The binder covers a highly charged surface of an inorganic diphosphatase, where short strands and loops present a run of glutamates, several arginines and a few hydrophobic side chains.

Target: MTDEPFAIDIVVEWPALTPQRYEWDEGTDRVVPVEREEKFQPPEHYGCVPRAFSAADGELLDVLLLRNDHPYRPGEHVRARLIGVLRRSDGDNKLVVVDPRRSTLTDVAQVEEERRAAMWRWFQRRHVLLRWEGPDAARAVLEDARRVWLLRAGRNEQPWPGSNTSTDSPRCGRLSSWR

Starting binder, 63 residues: QPSEAEKDRRNLARRARRAMRRRGIPRPGEPDPADLPLDELLRLIIAKGLHHLYRRYERRAAQ

Here is the predicted structure of the unmutated complex.
Amino acid sequence: MTDEPFAIDIVVEWPALTPQRYEWDEGTDRVVPVEREEKFQPPEHYGCVPRAFSAADGELLDVLLLRNDHPYRPGEHVRARLIGVLRRSDGDNKLVVVDPRRSTLTDVAQVEEERRAAMWRWFQRRHVLLRWEGPDAARAVLEDARRVWLLRAGRNEQPWPGSNTSTDSPRCGRLSSWR
Amino acid sequence: QPSEAEKDRRNLARRARRAMRRRGIPRPGEPDPADLPLDELLRLIIAKGLHHLYRRYERRAAQ
């Protein structure tokens, strides 16, 4: 293992250049097909990070796994290496990872310009500003997302009485309402 | 065979259900998003603060 501080477990949801998008259901550890055919397919493998919620929308943090010779399947779990992040002005940041068994890359700046541009264009349709950042920034994004998940998981496992006991008036209710 | 509009509603309902579960266990008596017609589903999504799902749906439906 050559990347312990940047090791990250991900789930592939939508293999690169394939027409069928899937979305991972953490409760069953299975993927669900998205019924409508997608017009634009991802240029790199698209997936999510278990146990990490994006602060921007409370969804699982999204990730791009760079293509290699392995034919990843929807629902496949990969022990990846974090190499960067695509920052979005709307806060819906996308991690960039590689499979360390098949890549020596350590920084998204080392990815060929054409591949970065393809990822950029795939996201640009949403009228957001984009910026590439390196692995340290990406790790900070991941750590924040794991903290959000922990805060939400603890609340979800208790009988949350927000409506039944009227205990939601403290500041904690704010955090729960947006997630 | 569901229409494209119905596929979009089903995707939205599934995503809303998942988002609500991730934010907390649905409360007794709350409607299942899968059972709602589109206009009620959209109102639920806004009421739950899930505006990112509304925007995602809107972009797709405009295609």
């Amino acid at each position: 293992m050559t990347d312990e501080p940047f090791a990250i477990d991900i789930v592939v949801e939508w293999p690169a250049l394939t027409p069928q998008r899937y979305e991972w259901d953490e409760g069953t550890d299975r993927v669900v097909p998205v019924e409508r055919e997608e017009k634009f397919q991802p240029p790199e493998h698209y997936g999510c990070v278990p146990r990490a919620f994006s602060a921007a929308d409370g969804e699982l943090l999204d990730v791009l796994l760079l293509r290699n010779d392995h034919p990843y399947r929807p629902g496949e779990h990969v022990r990846a290496r974090l190499i960067g992040v695509l920052r979005r002005s709307d806060g819906d940041n996308k991690l960039v990872v590689v499979d360390p068994r098949r890549s020596t890359l350590t920084d998204v700046a080392q990815v060929e310009e054409e591949r970065r541009a393809a990822m950029w264009r795939w996201f640009q349709r949403r009228h957001v500003l984009l910026r590439w950042e390196g692995p340290d920034a990406a790790r900070a994004v991941l750590e924040d997302a794991r903290r959000v998940w922990l805060l939400r998981a603890g609340r979800n496992e208790q009988p949350w009485p927000g409506s039944n006991t009227s205990t939601d008036s403290p500041r904690c209710g704010r955090l729960s309402s947006w997630r | 065979q569901p229409s494209e509009a119905e596929k979009d509603r089903r995707n939205l309902a599934r995503r809303a259900r998942r988002a609500m579960r991730r934010r907390g266990i649905p409360r007794p008596g709350e409607p299942d998003p899968a059972d709602l017609p589109l206009d009620e589903l959209l109102r639920l999504i806004i009421a739950k603060g899930l505006h990112h799902l509304y925007r995602r749906y809107e972009r797709r439906a405009a295609q």

The binder's first helix supplies most of the starting contacts, pairing charged side chains with the target's Glu23, Glu35 and Arg36, and its third helix adds others. Every structure and outcome here is computed, and none has been confirmed by experiment.

## Design 1: Position 26

The first mutation is Pro26 to Gly, and predicted binding improves. The proline, in a binder loop, has no lasting contact, and the glycine only grazes the target's Trp178. But the pose shifts, bringing the binder's Met20 against that tryptophan. A more flexible loop may let the binder settle differently. Gly26 is carried forward.

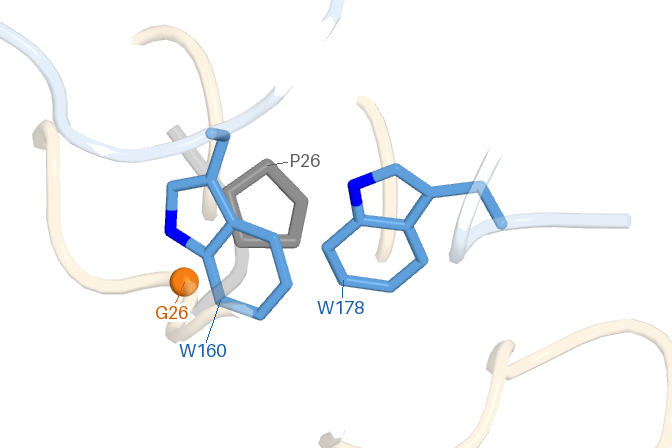
Pro26 to Gly near the target's Trp160 and Trp178, with the old side chain gray, the new one orange and target residues blue. In every panel, a dashed line is a polar contact in that particular model; the text counts only contacts that most of the models share.

## Design 2: Position 21

Carrying Arg21 to Glu, the binder is expected to attach far less firmly. This first-helix arginine only brushes the target's Trp178, so its contacts don't explain why the variant has no reliable pose. Arg21 stays.

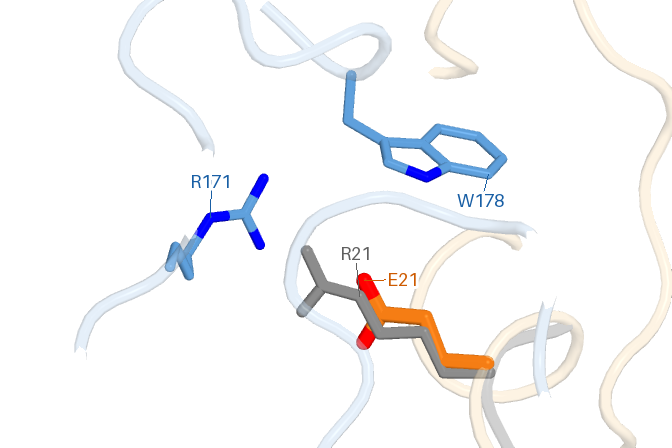
Arg21 to Glu, overlaid on the earlier pose, with the target's Arg171 and Trp178.

## Design 3: Position 8

Asp8 to Leu renders the binder much weaker in the prediction. The first-helix aspartate lies against the target's Arg36 and forms a salt bridge with it, while the leucine variant cannot be placed with confidence. Leucine offers bulk but no charge, which suggests the ion pair is what counts. Asp8 stays.

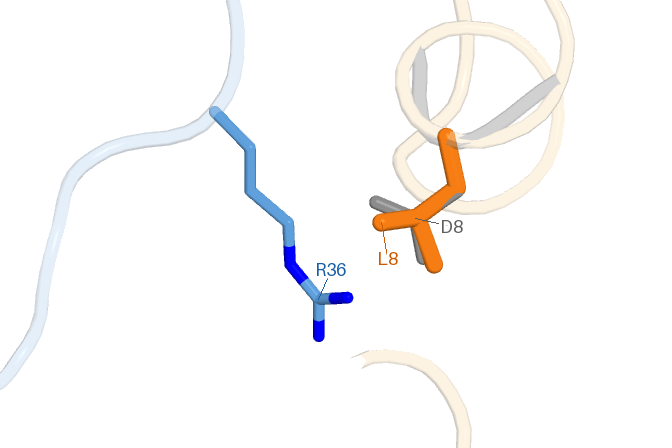
Asp8 to Leu, overlaid on the earlier pose, beside the target's Arg36.

## Design 4: Positions 30 and 32

The predicted effect of Glu30 to Asp together with Asp32 to Asn is stronger binding. In the binder's loop, Glu30 has no stable contact, whereas Asp30 rests against the target's Trp160. Residue 32 leaves the target's Trp178 to lie along Pro161 and Gly162, hydrogen bonding to the Pro161 backbone.

The pose shifts too: the binder's Arg17 reaches the target's Gly162 backbone, and its Met20 trades Trp178 for Trp160. The computed gain probably comes from engaging this target loop, though neither mutation can take sole credit. Both join the best design so far.

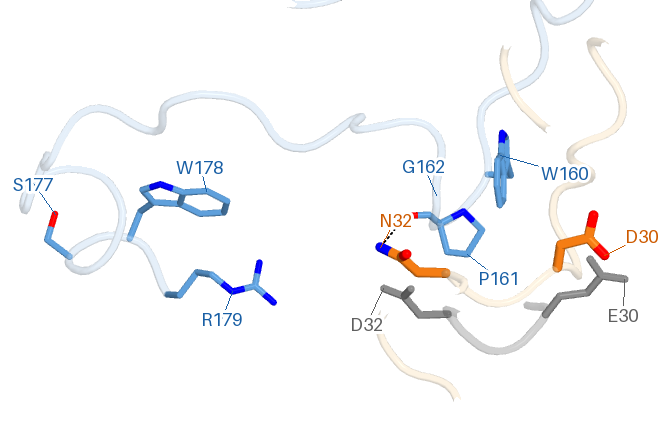
Glu30 to Asp and Asp32 to Asn, with target residues including Trp160, Pro161, Gly162 and Trp178.

## Design 5: Position 27

The predicted consequence of Arg27 to Tyr is about the same binding. The loop arginine skims the target's Trp160, and the tyrosine makes similarly glancing contact with Trp160, Pro161 and Arg179. Neither seems to contribute much, and Arg27 is retained.

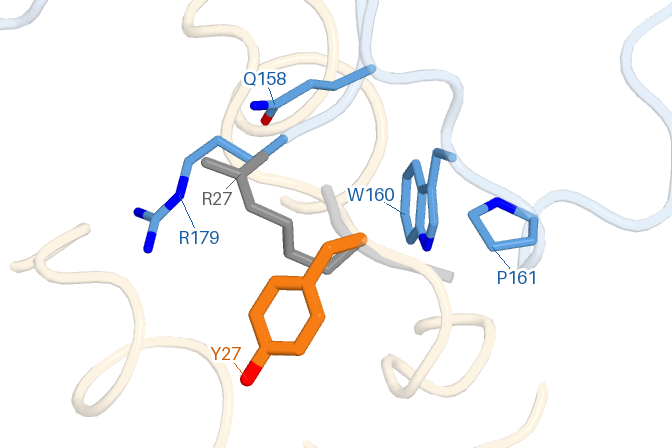
Arg27 to Tyr near the target's Gln158, Trp160, Pro161 and Arg179.

## Design 6: Position 30

For Asp30 to Asn, the prediction is sharply reduced binding. The aspartate sits against the target's Trp160, but with asparagine no dependable pose emerges. The two are nearly the same shape, so the negative charge may matter, perhaps in organizing the arginine-containing binder loop. No salt bridge to the target accounts for it. Asp30 stays.

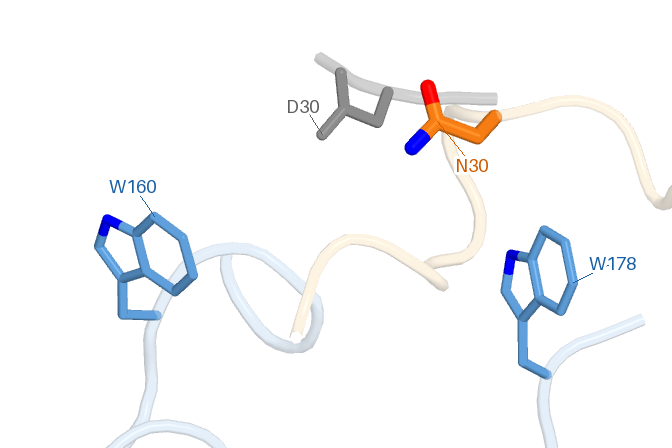
Asp30 to Asn with the target's Trp160 and Trp178.

## Design 7: Position 32

Next is Asn32 to Tyr, and modelled binding holds about level. Tyrosine preserves the hydrogen bond to the target's Pro161 backbone and the packing against Pro161 and Gly162, and also reaches Pro170 and Trp178. However, the binder's Asp30 and Pro33 lose hold of the target's Trp160, so gains and losses may cancel. Asn32 is retained.

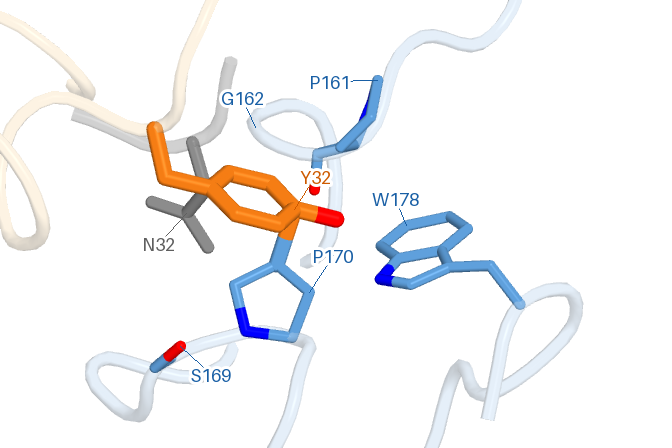
Asn32 to Tyr among the target's Pro161, Gly162, Ser169, Pro170 and Trp178.

## Design 8: Positions 32 and 61

With Asn32 to Val and Ala61 to Trp, the binder is predicted to hold far less firmly. No trustworthy pose remains. Valine lacks the side-chain hydrogen bonding that asparagine and tyrosine can offer the target's Pro161. Tryptophan, meanwhile, adds great bulk to the third helix where alanine just meets the target's Arg36. Either could be responsible, and neither is kept.

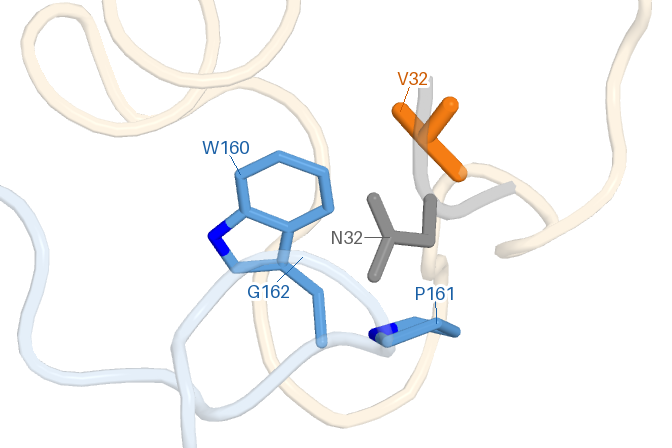
Asn32 to Val, overlaid on the earlier pose, with the target's Trp160, Pro161 and Gly162.

## Design 9: Positions 11 and 60

Asn11 to Glu and Arg60 to Glu together are computed to make the binder weaker. In the first helix, Asn11 only lightly meets the target's Val34 and Glu35. Glu11 leans on Val34 and bonds to the Glu35 backbone, but brings its charge close to the target's Glu23 and Glu35.

In the third helix, Arg60's salt bridge with the target's Glu38 becomes a meeting of two negative charges. The binder's Glu4 also loses its pairing with the target's Arg36. Repulsion is a plausible cause, but the two mutations can't be separated. Both are dropped.

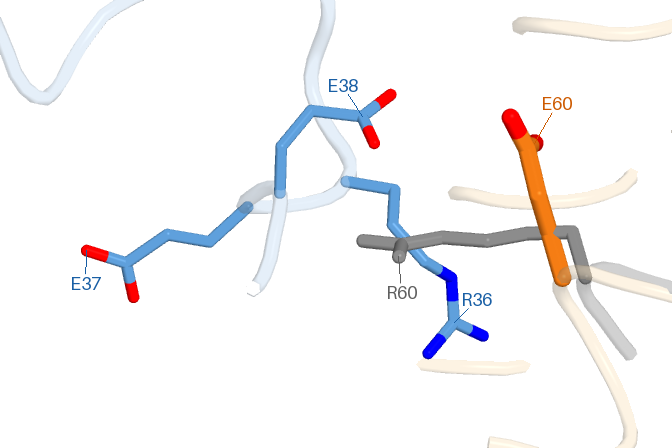
Arg60 to Glu beside the target's Arg36, Glu37 and Glu38.

## Design 10: Position 14

The expected effect of Arg14 to Gln is much weaker binding. From the first helix, the arginine pairs with the target's Glu23 and lies across Val32. Glutamine is shorter and neutral, so it probably cannot do both jobs, and the variant's placement is uncertain. Arg14 stays.

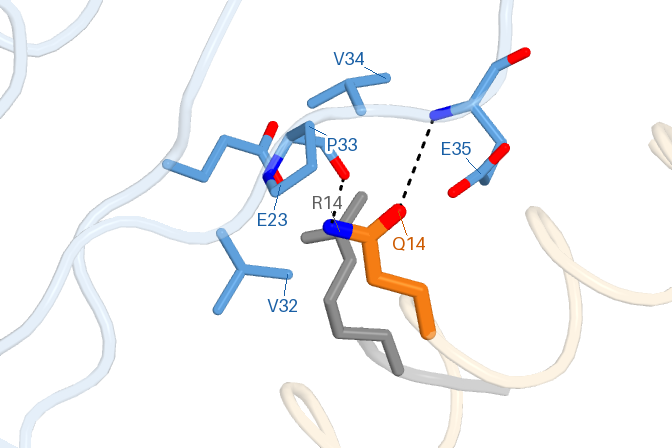
Arg14 to Gln with the target's Glu23 and the stretch from Val32 to Glu35.

## Design 11: Position 10

The computed consequence of Arg10 to Phe is greatly weakened binding. This first-helix arginine forms a salt bridge with the target's Glu35, and with phenylalanine the model finds no convincing arrangement. An uncharged ring is presumably a poor partner for the carboxylate. Arg10 stays.

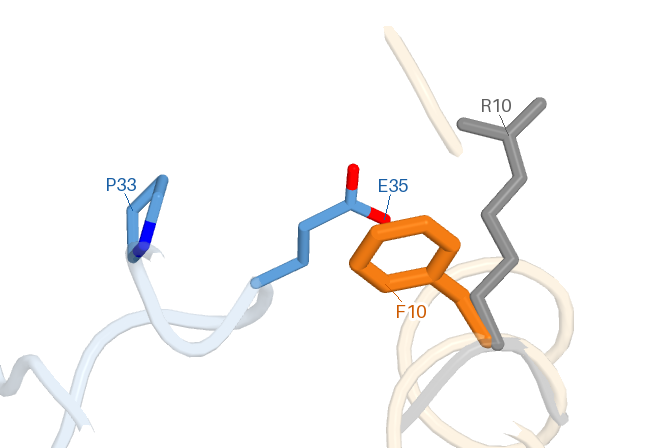
Arg10 to Phe, overlaid on the earlier pose, near the target's Pro33 and Glu35.

## Design 12: Position 4

For Glu4 to Gln, the predicted result is a steep drop in binding. Near the start of the first helix, Glu4 pairs with the target's Arg36. Glutamine keeps the size and removes the charge, and the pose becomes unreliable, which points to the salt bridge as the important feature. Glu4 stays.

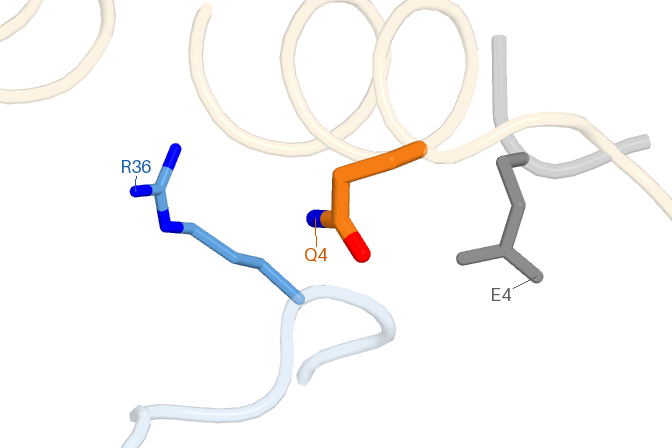
Glu4 to Gln beside the target's Arg36.

## Design 13: Position 11

Now comes Asn11 to Asp, and predicted binding improves. Where the asparagine makes only faint contact, aspartate nestles against the target's Val34 and Glu35 and hydrogen bonds to the backbone of Glu35 and Arg36. The binder's Arg10 also gains packing against the target's Glu35.

An acid may seem an odd choice beside glutamates, but a carboxylate is a good acceptor for backbone NH groups. Being shorter than the Glu11 of design 9, it may make these bonds while keeping clear of the target's negative charges, although that design also changed position 60. Asp11 joins the best design so far.

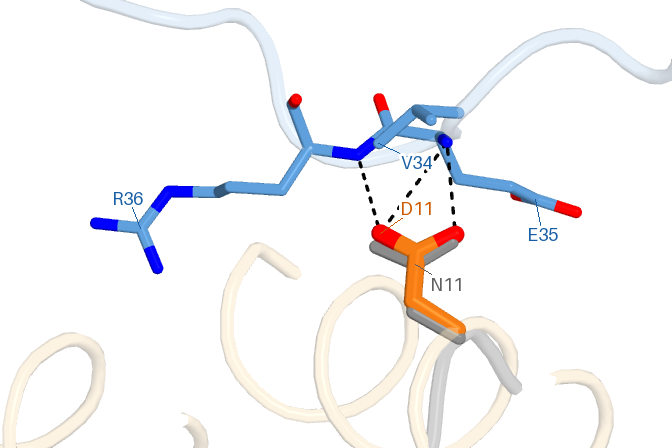
Asn11 to Asp against the target's Val34, Glu35 and Arg36.

## Design 14: Positions 4 and 18

Carrying Glu4 to Tyr and Arg18 to Lys, the binder is expected to attach much less firmly. Both sit in the first helix, and the variant has no credible pose. Tyrosine cannot replace Glu4's salt bridge with the target's Arg36. Lysine keeps the charge with which Arg18 meets the target's Glu23, but may miss its bond to the Trp24 backbone. Since neutralizing position 4 is already very costly in design 12, lysine's own effect remains unknown. Neither is kept.

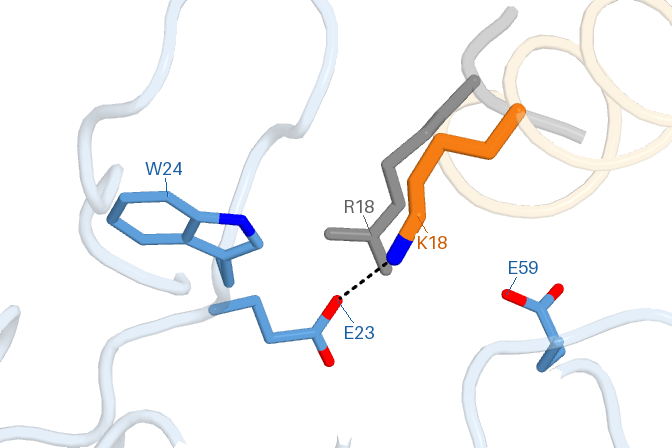
Arg18 to Lys with the target's Glu23, Trp24 and Glu59.

## Design 15: Position 19

Ala19 to Glu leaves the binder far weaker in the prediction. The small first-helix alanine sits at the edge of contact with the target's Glu59, and glutamate puts a like charge next to it. The binder's Asn32 also loses its bond to the target's Pro161, so repulsion may be unsettling the wider interface. Ala19 stays.

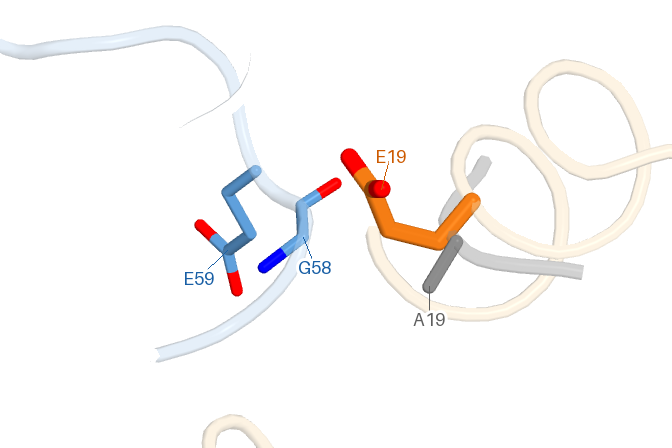
Ala19 to Glu beside the target's Gly58 and Glu59.

## Design 16: Position 17

The predicted effect of Arg17 to Gln is that binding gets much weaker. The arginine extends from the first helix to lie against the target's Gly162 and hydrogen bond to its backbone. Glutamine may be too short to do the same, and the model cannot settle on a pose. Arg17 stays.

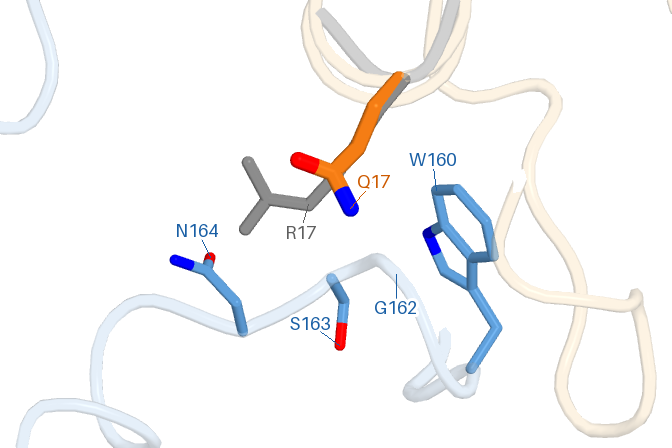
Arg17 to Gln, overlaid on the earlier pose, with the target's Trp160, Gly162, Ser163 and Asn164.

## Design 17: Position 7

The modelled consequence of Lys7 to Tyr is a large loss of binding. The first-helix lysine lies along the target's Glu35 and Arg36, whereas the tyrosine variant docks with little certainty. A slender, flexible, positive side chain may suit this spot better than a rigid ring. Lys7 stays.

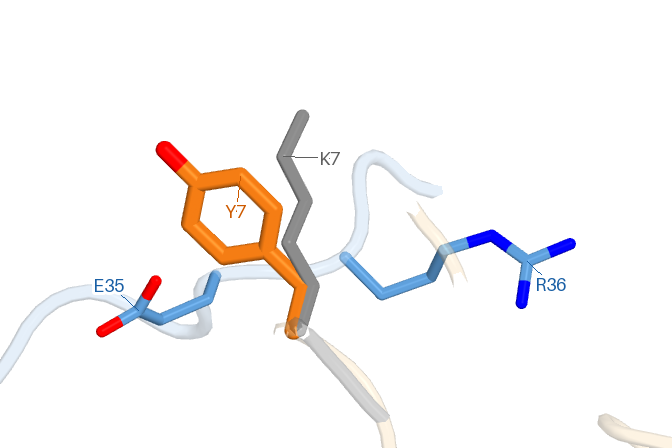
Lys7 to Tyr, overlaid on the earlier pose, with the target's Glu35 and Arg36.

## Design 18: Position 25

For Ile25 to Leu, the prediction is essentially unchanged binding. Neither loop residue keeps steady contact with the target. Elsewhere, the binder's Arg22 gains backbone bonds to the target's Trp24 and Gly154, while the binder's Arg23 and Asn32 lose hydrogen bonds, in what looks like an even trade. Ile25 is retained.

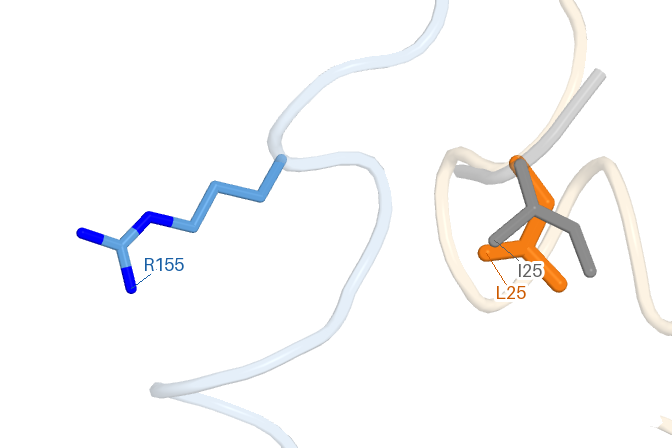
Ile25 to Leu near the target's Arg155.

## What the target wants

The best design overall is design 13, which combines Pro26 to Gly, Glu30 to Asp, Asp32 to Asn and Asn11 to Asp. It is predicted to bind far better than the starting binder, with a confidently modelled interface.

Final binder: QPSEAEKDRRDLARRARRAMRRRGIGRPGDPNPADLPLDELLRLIIAKGLHHLYRRYERRAAQ

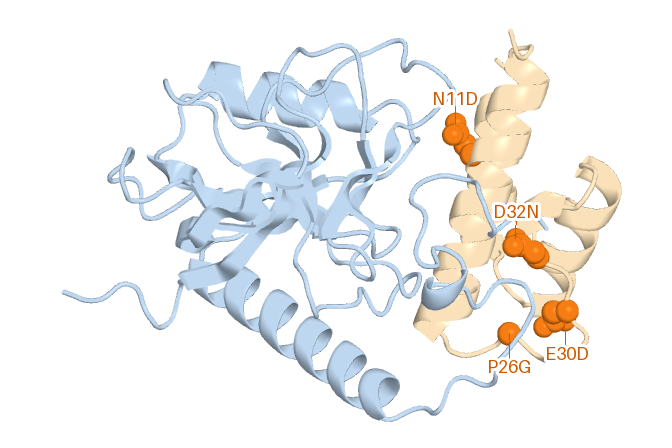
The final complex, with the target pale blue, the binder pale orange and the side chains that differ from the start as orange spheres.

The predictions favor a first helix that matches the target's charges. The binder's Glu4 and Asp8 supply acids for the target's Arg36, and its Arg10 and Arg14 supply long, positive side chains for Glu35 and Glu23. Lysine suits binder position 7, and a short carboxylate at 11 can bond to the target's backbone. The binder's Arg15, Arg18, Arg22, Arg56 and Arg60 also form salt bridges, though none is tested alone.

At the target's Trp160 to Ser163 loop, the predictions favor binder arginines at 17 and 21, aspartate at 30 and a hydrogen-bonding residue such as asparagine or tyrosine at 32, with glycine nearby at 26. Binder positions 25 and 27 tolerate the substitutions tried.

The predictions disfavor replacing the first helix's charged contacts with neutral side chains, even similar-sized ones, and placing a glutamate against the target's own acidic side chains, as at binder position 19.